A long, helical stretch of surface poses a mixed chemical problem: it carries greasy leucines, aromatic rings and scattered charges, and a binder must repay the cost of stripping water from whatever it covers. Here that surface belongs to a short-chain dehydrogenase from an unclassified Pseudomonas, and the partner is a helical minibinder of 79 residues. All structures and binding outcomes here come from computation, not measurement.

Target sequence: MSRFVSVASNFTSHPILHLDAQAPMADLLEFTDVRMRAANNMLKSLACLNANATEDSDLSHFALAAYLLLEPGCAALYILDQRSHAGEALR

Starting binder, the initial lead: SLEEILRMQLKLVAESYRRARRLGMDESSIKASLGQIKIIVHLLARGKQLSREFVERIARAADADDEEALEELLEEVLS

The two are predicted to dock like this:
């Protein structure tokens, strides 16, 4: 696995964002956890919005923001998965 | 569109759930992924992209942490 792993994105053809795949396992775990929880909390808030008073374009902005947190969060999970299979302890 | 974003998000969360399970991550992390799946399919049902019956099947699988059932149901949505 390369030192720097690109974050695949549905919104760019060239990978701009890269993660340090050699970062401490605990830091990668925290990186993933923060982003997954933030995205989840945004979606919870979105689900509470009154659909009749909220336009689809506004909902799309919130959903997109949550999604953009997931892309790097999921990439960090991929790195954790690869390093764990290579024998590194999660903690 | 909102539907397109939600479907992309569901794909990433489903993958995150599988990886978190395989890694043996904490119950709270796994439950966060399951909760997110339930919210996304609820929003898709509100936009009439999924039936209420289908959402209830996913919710039951998620509440039971039934990985096999959940994966089968999610494949139908993401295919």
């Amino acid at each position: 696995m390369s030192r720097f792993v690109s974050v695949a994105s549905n919104f760019t053809s060239h990978p701009i964002l890269h993660l340090d795949a050699q970062a401490p396992m605990a830091d990668l775990l925290e990186f993933t956890d923060v982003r997954m929880r933030a995205a989840n909390n945004m979606l919870k808030s979105l689900a509470c919005l009154n659909a009749n008073a909220t336009e689809d374009s506004d909902l799309s902005h919130f959903a997109l923001a949550a999604y953009l947190l997931l892309e790097p969060g999921c990439a960090a999970l991929y790195i954790l998965d690869q390093r764990s299979h290579a024998g590194e302890a999660l903690r | 569109s909102l539907e397109e974003i939600l479907r992309m998000q569901l794909k990433l969360v489903a993958e995150s759930y599988r990886r978190a399970r395989r890694l043996g991550m904490d119950e709270s992390s796994i439950k966060a992924s399951l909760g997110q799946i339930k919210i996304i399919v609820h929003l898709l049902a509100r936009g009439k992209q999924l039936s209420r019956e289908f959402v209830e099947r996913i919710a039951r699988a998620a509440d039971a942490d039934d990985e096999e059932a959940l994966e089968e149901l999610l494949e139908e949505v993401l295919s």

## Step 1: Position 8

Does M8A make the binder less sticky toward the target? Yes, it is predicted to be less sticky. In the binder's first helix, M8 reaches the target's N10, F11 and Y67. Alanine keeps only Y67, so the long, flexible side chain probably matters for reaching the target's loop.

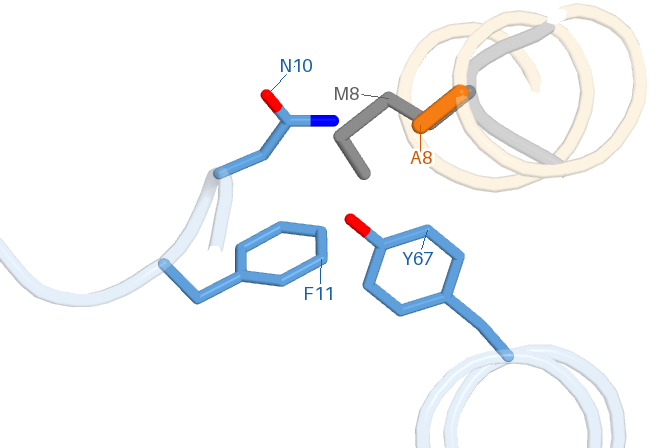
M8A beside target N10, F11 and Y67, with the old side chain gray, the new one orange and target residues blue. These views use one predicted model apiece and draw its polar contacts as dashes; the text counts only contacts that most of the models share.

## Step 2: Position 46

Gain, loss or no change from R46V? A predicted loss. R46, in the binder's second helix, hydrogen-bonds to the backbone of target A47. Valine cannot make that bond and only grazes target A51, which may explain the decline.

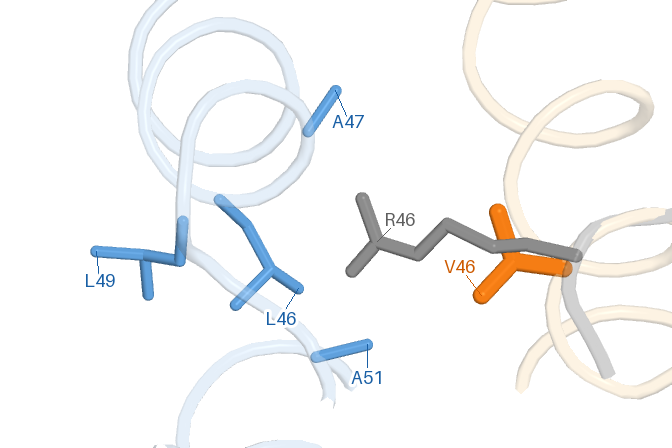
R46V with target L46, A47, L49 and A51.

## Step 3: Position 1

Does S1A make the binder bind better? No, modelled binding is worse. At the binder's tip, serine and alanine both just brush target S60, so the contacts leave this result unexplained.

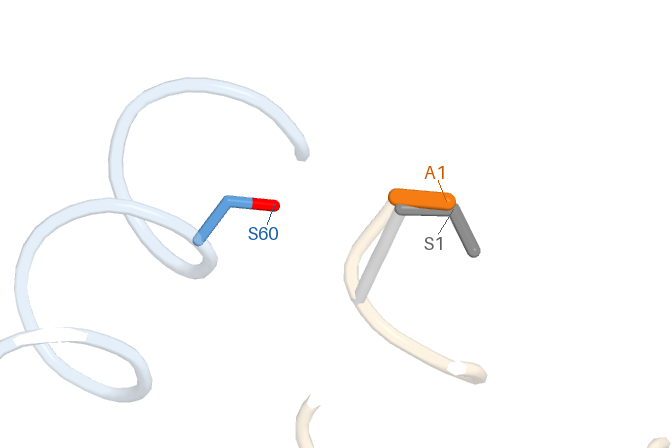
S1A with target S60.

## Step 4: Position 46 again

Does R46W cost us anything in binding? Yes, predicted binding drops. Tryptophan rests against target A51 but gives up the hydrogen bond to target A47. Binder Q9 also loses target Y67, and binder I40 loses target L43. Added bulk apparently does not make up for arginine's bond.

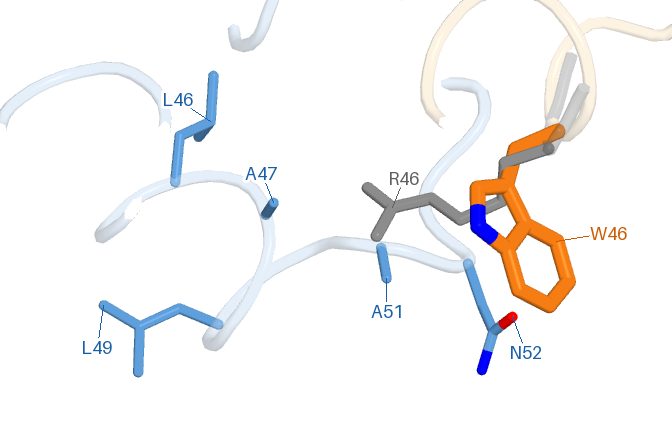
R46W with target L46, A47, L49, A51 and N52.

## Step 5: Position 5

Does I5G leave the binder less sticky? Yes, far less, by prediction. I5 in the first helix nestles against target S60, A63 and L64; with glycine, the binder has no reliable modelled placement. Glycine removes the side chain and tends to loosen helices, and either effect could be responsible.

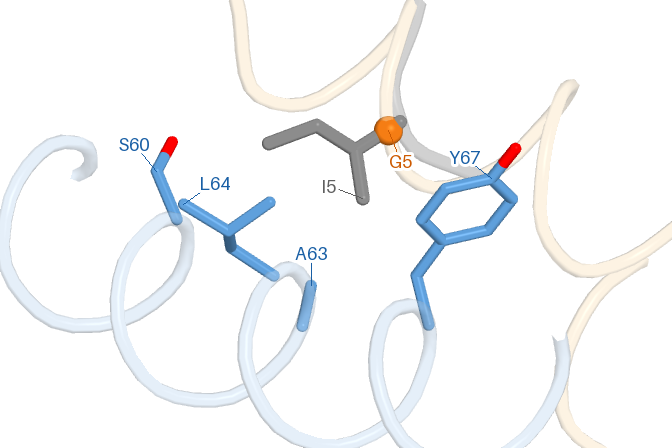
I5G, laid onto the earlier design's pose, with target S60, A63, L64 and Y67.

## Step 6: Position 9

Is Q9L a gain, a loss or no change? A computed gain, making this variant the current lead. Q9 in the first helix lies against target A66, Y67 and L70, while leucine meets A63, A66 and Y67. This nonpolar patch plausibly suits a hydrocarbon better than an amide. Elsewhere, binder E15 and R19 gain contacts with target C74, although R19 loses its salt bridge to target D81.

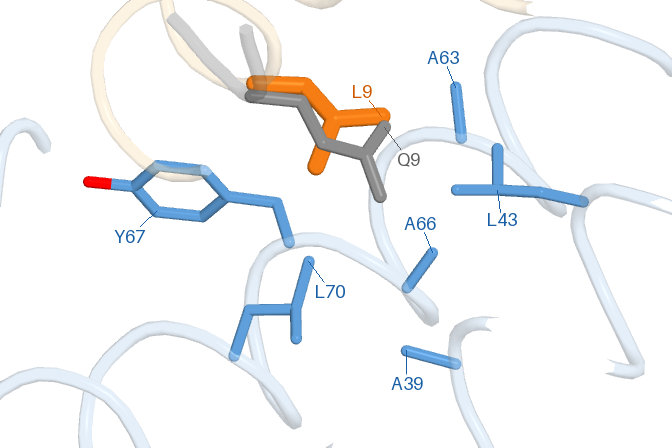
Q9L with target A39, L43, A63, A66, Y67 and L70.

## Step 7: Position 22

Does R22E improve binding? No, it is predicted to bind far worse. R22, at the end of the first helix, forms a salt bridge with target D81. Glutamate puts a negative charge beside that acid instead. Repulsion is the likely cause, and a restored bridge from binder R19 to D81 does not rescue the design.

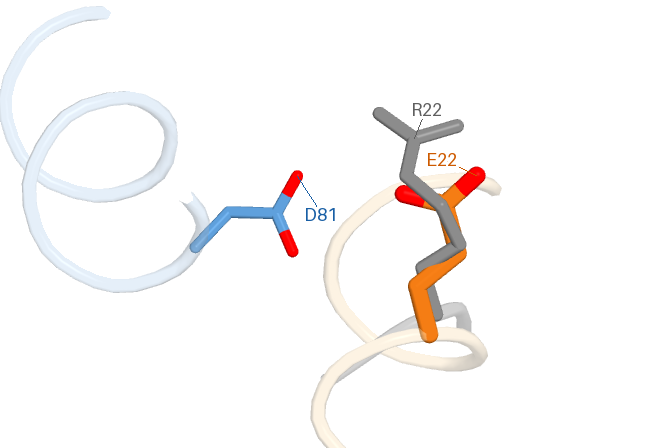
R22E with target D81.

## Step 8: Positions 1, 6, 12 and 39

Do S1N, L6M, L12M and I39Q together cost us anything? Yes, much predicted binding is lost. In the binder, N1 has no lasting contact, M6 only skims the target, and M12 keeps leucine's partners, target Y67, L70, E71 and C74. In the second helix, the polar Q39 retains target L43 and K44 but loses A47. Binder E15 and R19 also let go of target C74. No single replacement can be blamed.

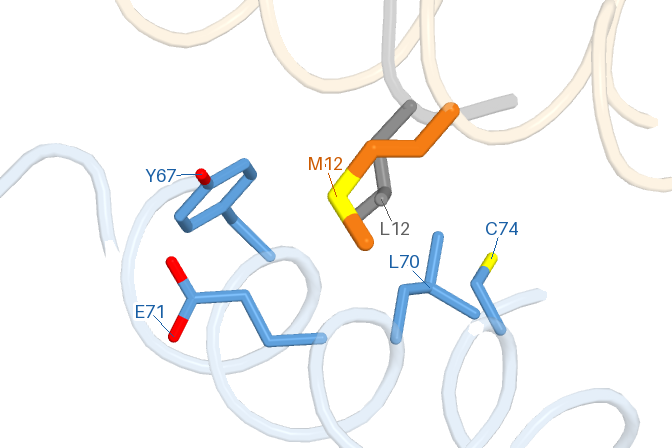
L12M with target Y67, L70, E71 and C74.

## Step 9: Position 15

With E15R, does the binder become less sticky? Yes, it is expected to hold less well. Both side chains touch target C74 from the first helix, so the local contact offers no explanation. Farther away, hydrogen bonds are lost from binder Q36 to target N40 and from binder R46 to the backbone of target A51 and T54, though others form.

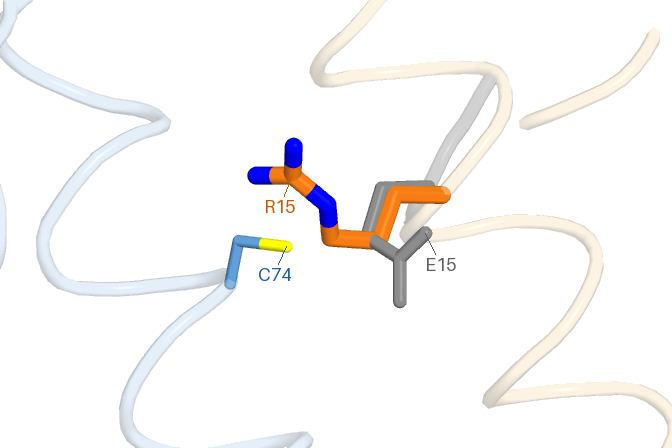
E15R with target C74.

## Step 10: Positions 6, 36, 39 and 46

Gain, loss or no change from L6F, Q36M, I39V and R46N? Essentially no predicted change, so the current lead stays. Binder F6 settles against target A63. Binder M36 trades a hydrogen bond to target N40 for broader packing that takes in target M36, A39 and L70. Meanwhile, binder V39 loses target K44 and A47, and binder N46 lacks arginine's backbone bonds and its salt bridge to target D56. Gains and losses may cancel.

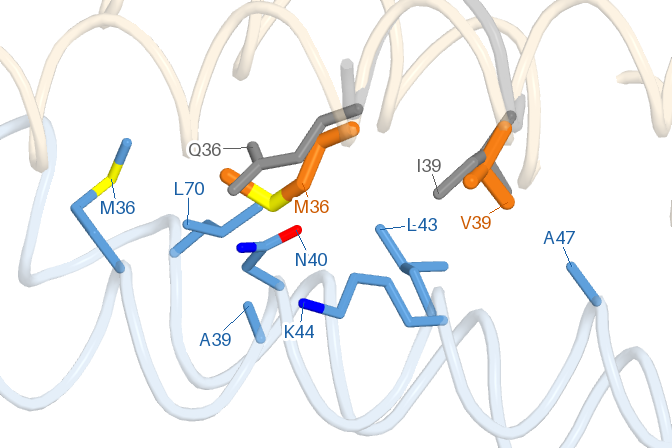
Q36M and I39V with target M36, A39, N40, L43, K44, A47 and L70.

## Step 11: Positions 9, 25, 34 and 52

Do L9N, M25S, L34M and R52E make the binder bind better? No, computed binding is far worse, and no dependable pose emerges. In the current lead, L9 meets target A63, A66 and Y67, and the loop residue M25 meets target L77; binder L34 and R52 have no stable partners. Turning two greasy contacts polar is a plausible cause, but the replacements are not tested separately.

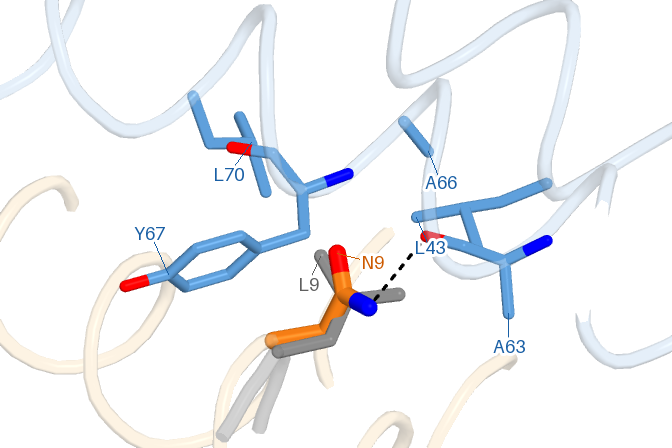
L9N with target L43, A63, A66, Y67 and L70.

## Step 12: Position 16

Does S16A cost us any binding? No, it gains predicted binding and becomes the current lead, keeping Q9L. S16 in the first helix lightly touches target M36, C74 and L77, and alanine grazes the last two. The pose shifts: binder R19 regains its salt bridge to target D81, and binder S29 hydrogen-bonds to target D33. Alanine favors helices and brings no hydroxyl into these nonpolar surroundings, either of which may help.

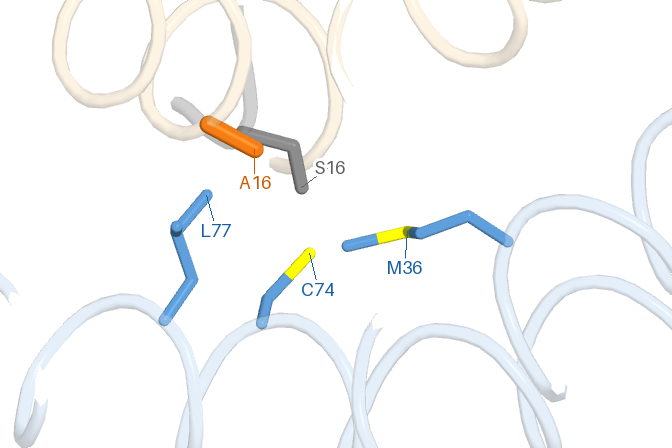
S16A with target M36, C74 and L77.

## Step 13: Positions 12, 16, 30 and 63

Is the binder less sticky with L12K, A16S, I30V and D63E? Yes, it is predicted to be far less sticky, and its placement becomes uncertain. Lysine brings a charge where binder L12 lies against target Y67, L70 and C74, and serine undoes the previous gain's replacement. Valine shortens binder I30, which touches target T32 and D33, while binder D63 has no regular contact. Burying a charge is a reasonable suspect, though it is not isolated.

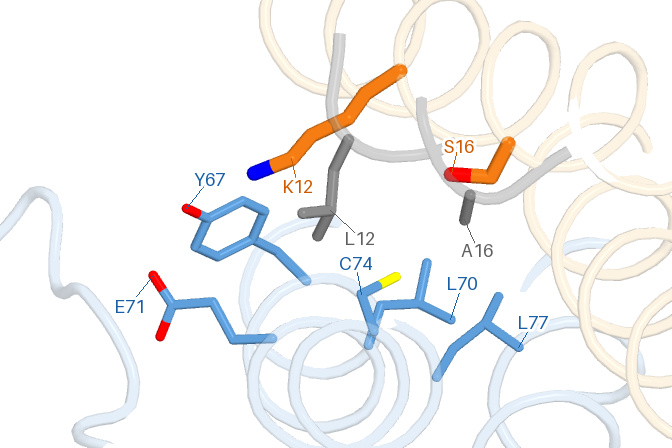
L12K and A16S, laid onto the earlier design's pose, with target Y67, L70, E71, C74 and L77.

## Step 14: Positions 20, 27, 34 and 43

Do A20V, E27Y, L34M and L43A bring a gain, a loss or no change? A modelled gain, and all four join the current lead. Binder V20 presses on target L77, which alanine hardly reached. In the loop after the first helix, E27 has no steady partner, whereas tyrosine lies against target L29, L80 and L90. Binder position 34 touches target M36 before and after, and binder position 43 stays without a consistent contact. Covering more of the target's leucines probably helps, but the credit belongs to the set.

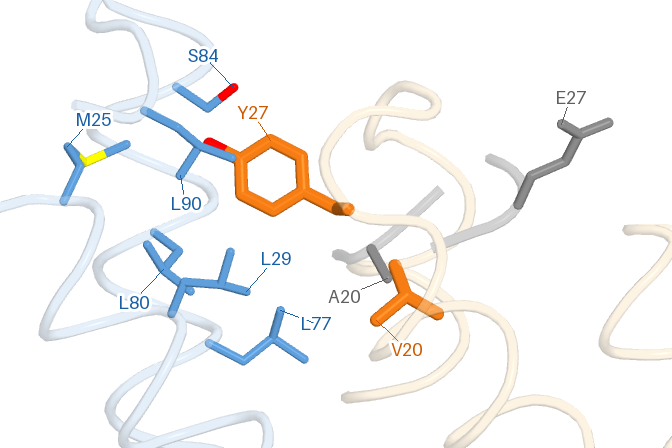
E27Y and A20V, with the old binder laid onto the new pose, beside target M25, L29, L77, L80, S84 and L90.

## Step 15: Position 33

Does S33K strengthen binding? No, predicted binding stays about the same, and the current lead is kept. S33 in the second helix touches target M36. Lysine adds a contact with target R37 and a salt bridge to target D33, but binder S29 loses its hydrogen bond to that same acid. One polar interaction may simply be displacing another.

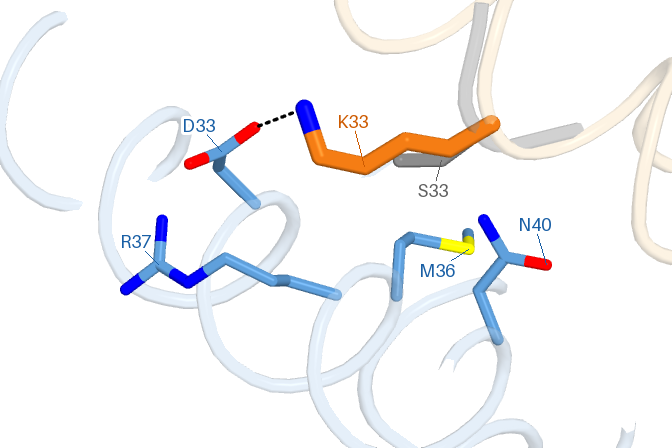
S33K with target D33, M36, R37 and N40.

## Step 16: Positions 12, 30, 37 and 40

Is there any cost to L12M, I30V, I37M and I40Y? No, computed binding holds about level, and the replacements are not carried forward. Binder M12 adds target E71. In the second helix, M37 extends beyond target N40 and L70 to M36, A39 and L43, and Y40 adds target A47. However, binder V30 loses target L29 and M36, and the salt bridge from binder R22 to target D81 disappears. These changes may offset one another.

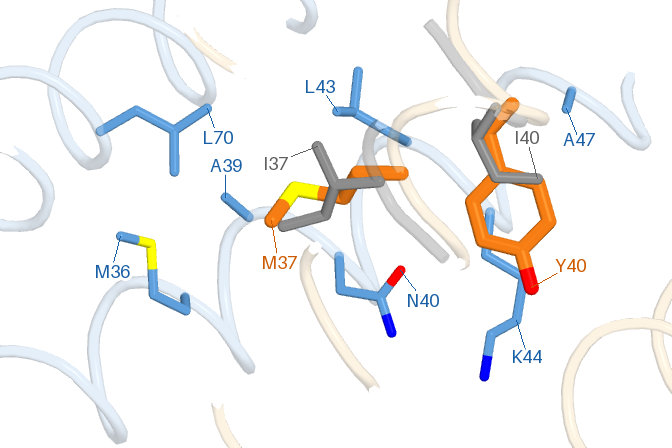
I37M and I40Y with target M36, A39, N40, L43, K44, A47 and L70.

## What this target wants

The best design overall comes from step 14 and carries Q9L, S16A, A20V, E27Y, L34M and L43A. It is predicted to bind far better than the start, with a confidently modelled interface.

Final binder: SLEEILRMLLKLVAEAYRRVRRLGMDYSSIKASMGQIKIIVHALARGKQLSREFVERIARAADADDEEALEELLEEVLS

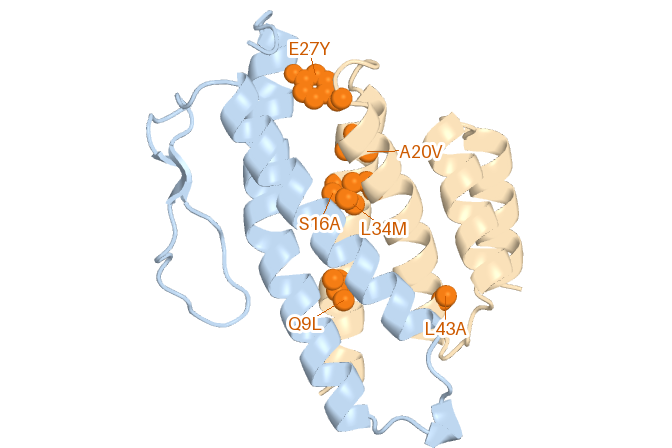
The whole final complex, with the target pale blue, the binder pale orange and side chains that differ from the start as orange spheres.

The predictions favor a nonpolar face on the binder's first helix: I5 against target A63 and L64, a long M8 reaching target F11, leucines at 9 and 12 around target Y67, and a small A16 beside target C74. At the helix's far end, they favor positive charge, with binder R19 and R22 pairing with target D81. Binder V20 and Y27 cover the nearby target leucines, though their support comes only from a combined change.

The second helix offers mixed chemistry: binder I30, M34, I37, I40 and L44 supply packing, while S29 and Q36 hydrogen-bond to target D33 and N40. Arginine is favored over valine or tryptophan at binder position 46, although it is not among the final design's main contacts.

The predictions argue against trimming binder positions 5 or 8, against arginine at 15 and against an acid facing target D81. Less directly, they discourage polar or charged side chains at 9 and 12. An added contact or salt bridge does not by itself ensure better predicted binding.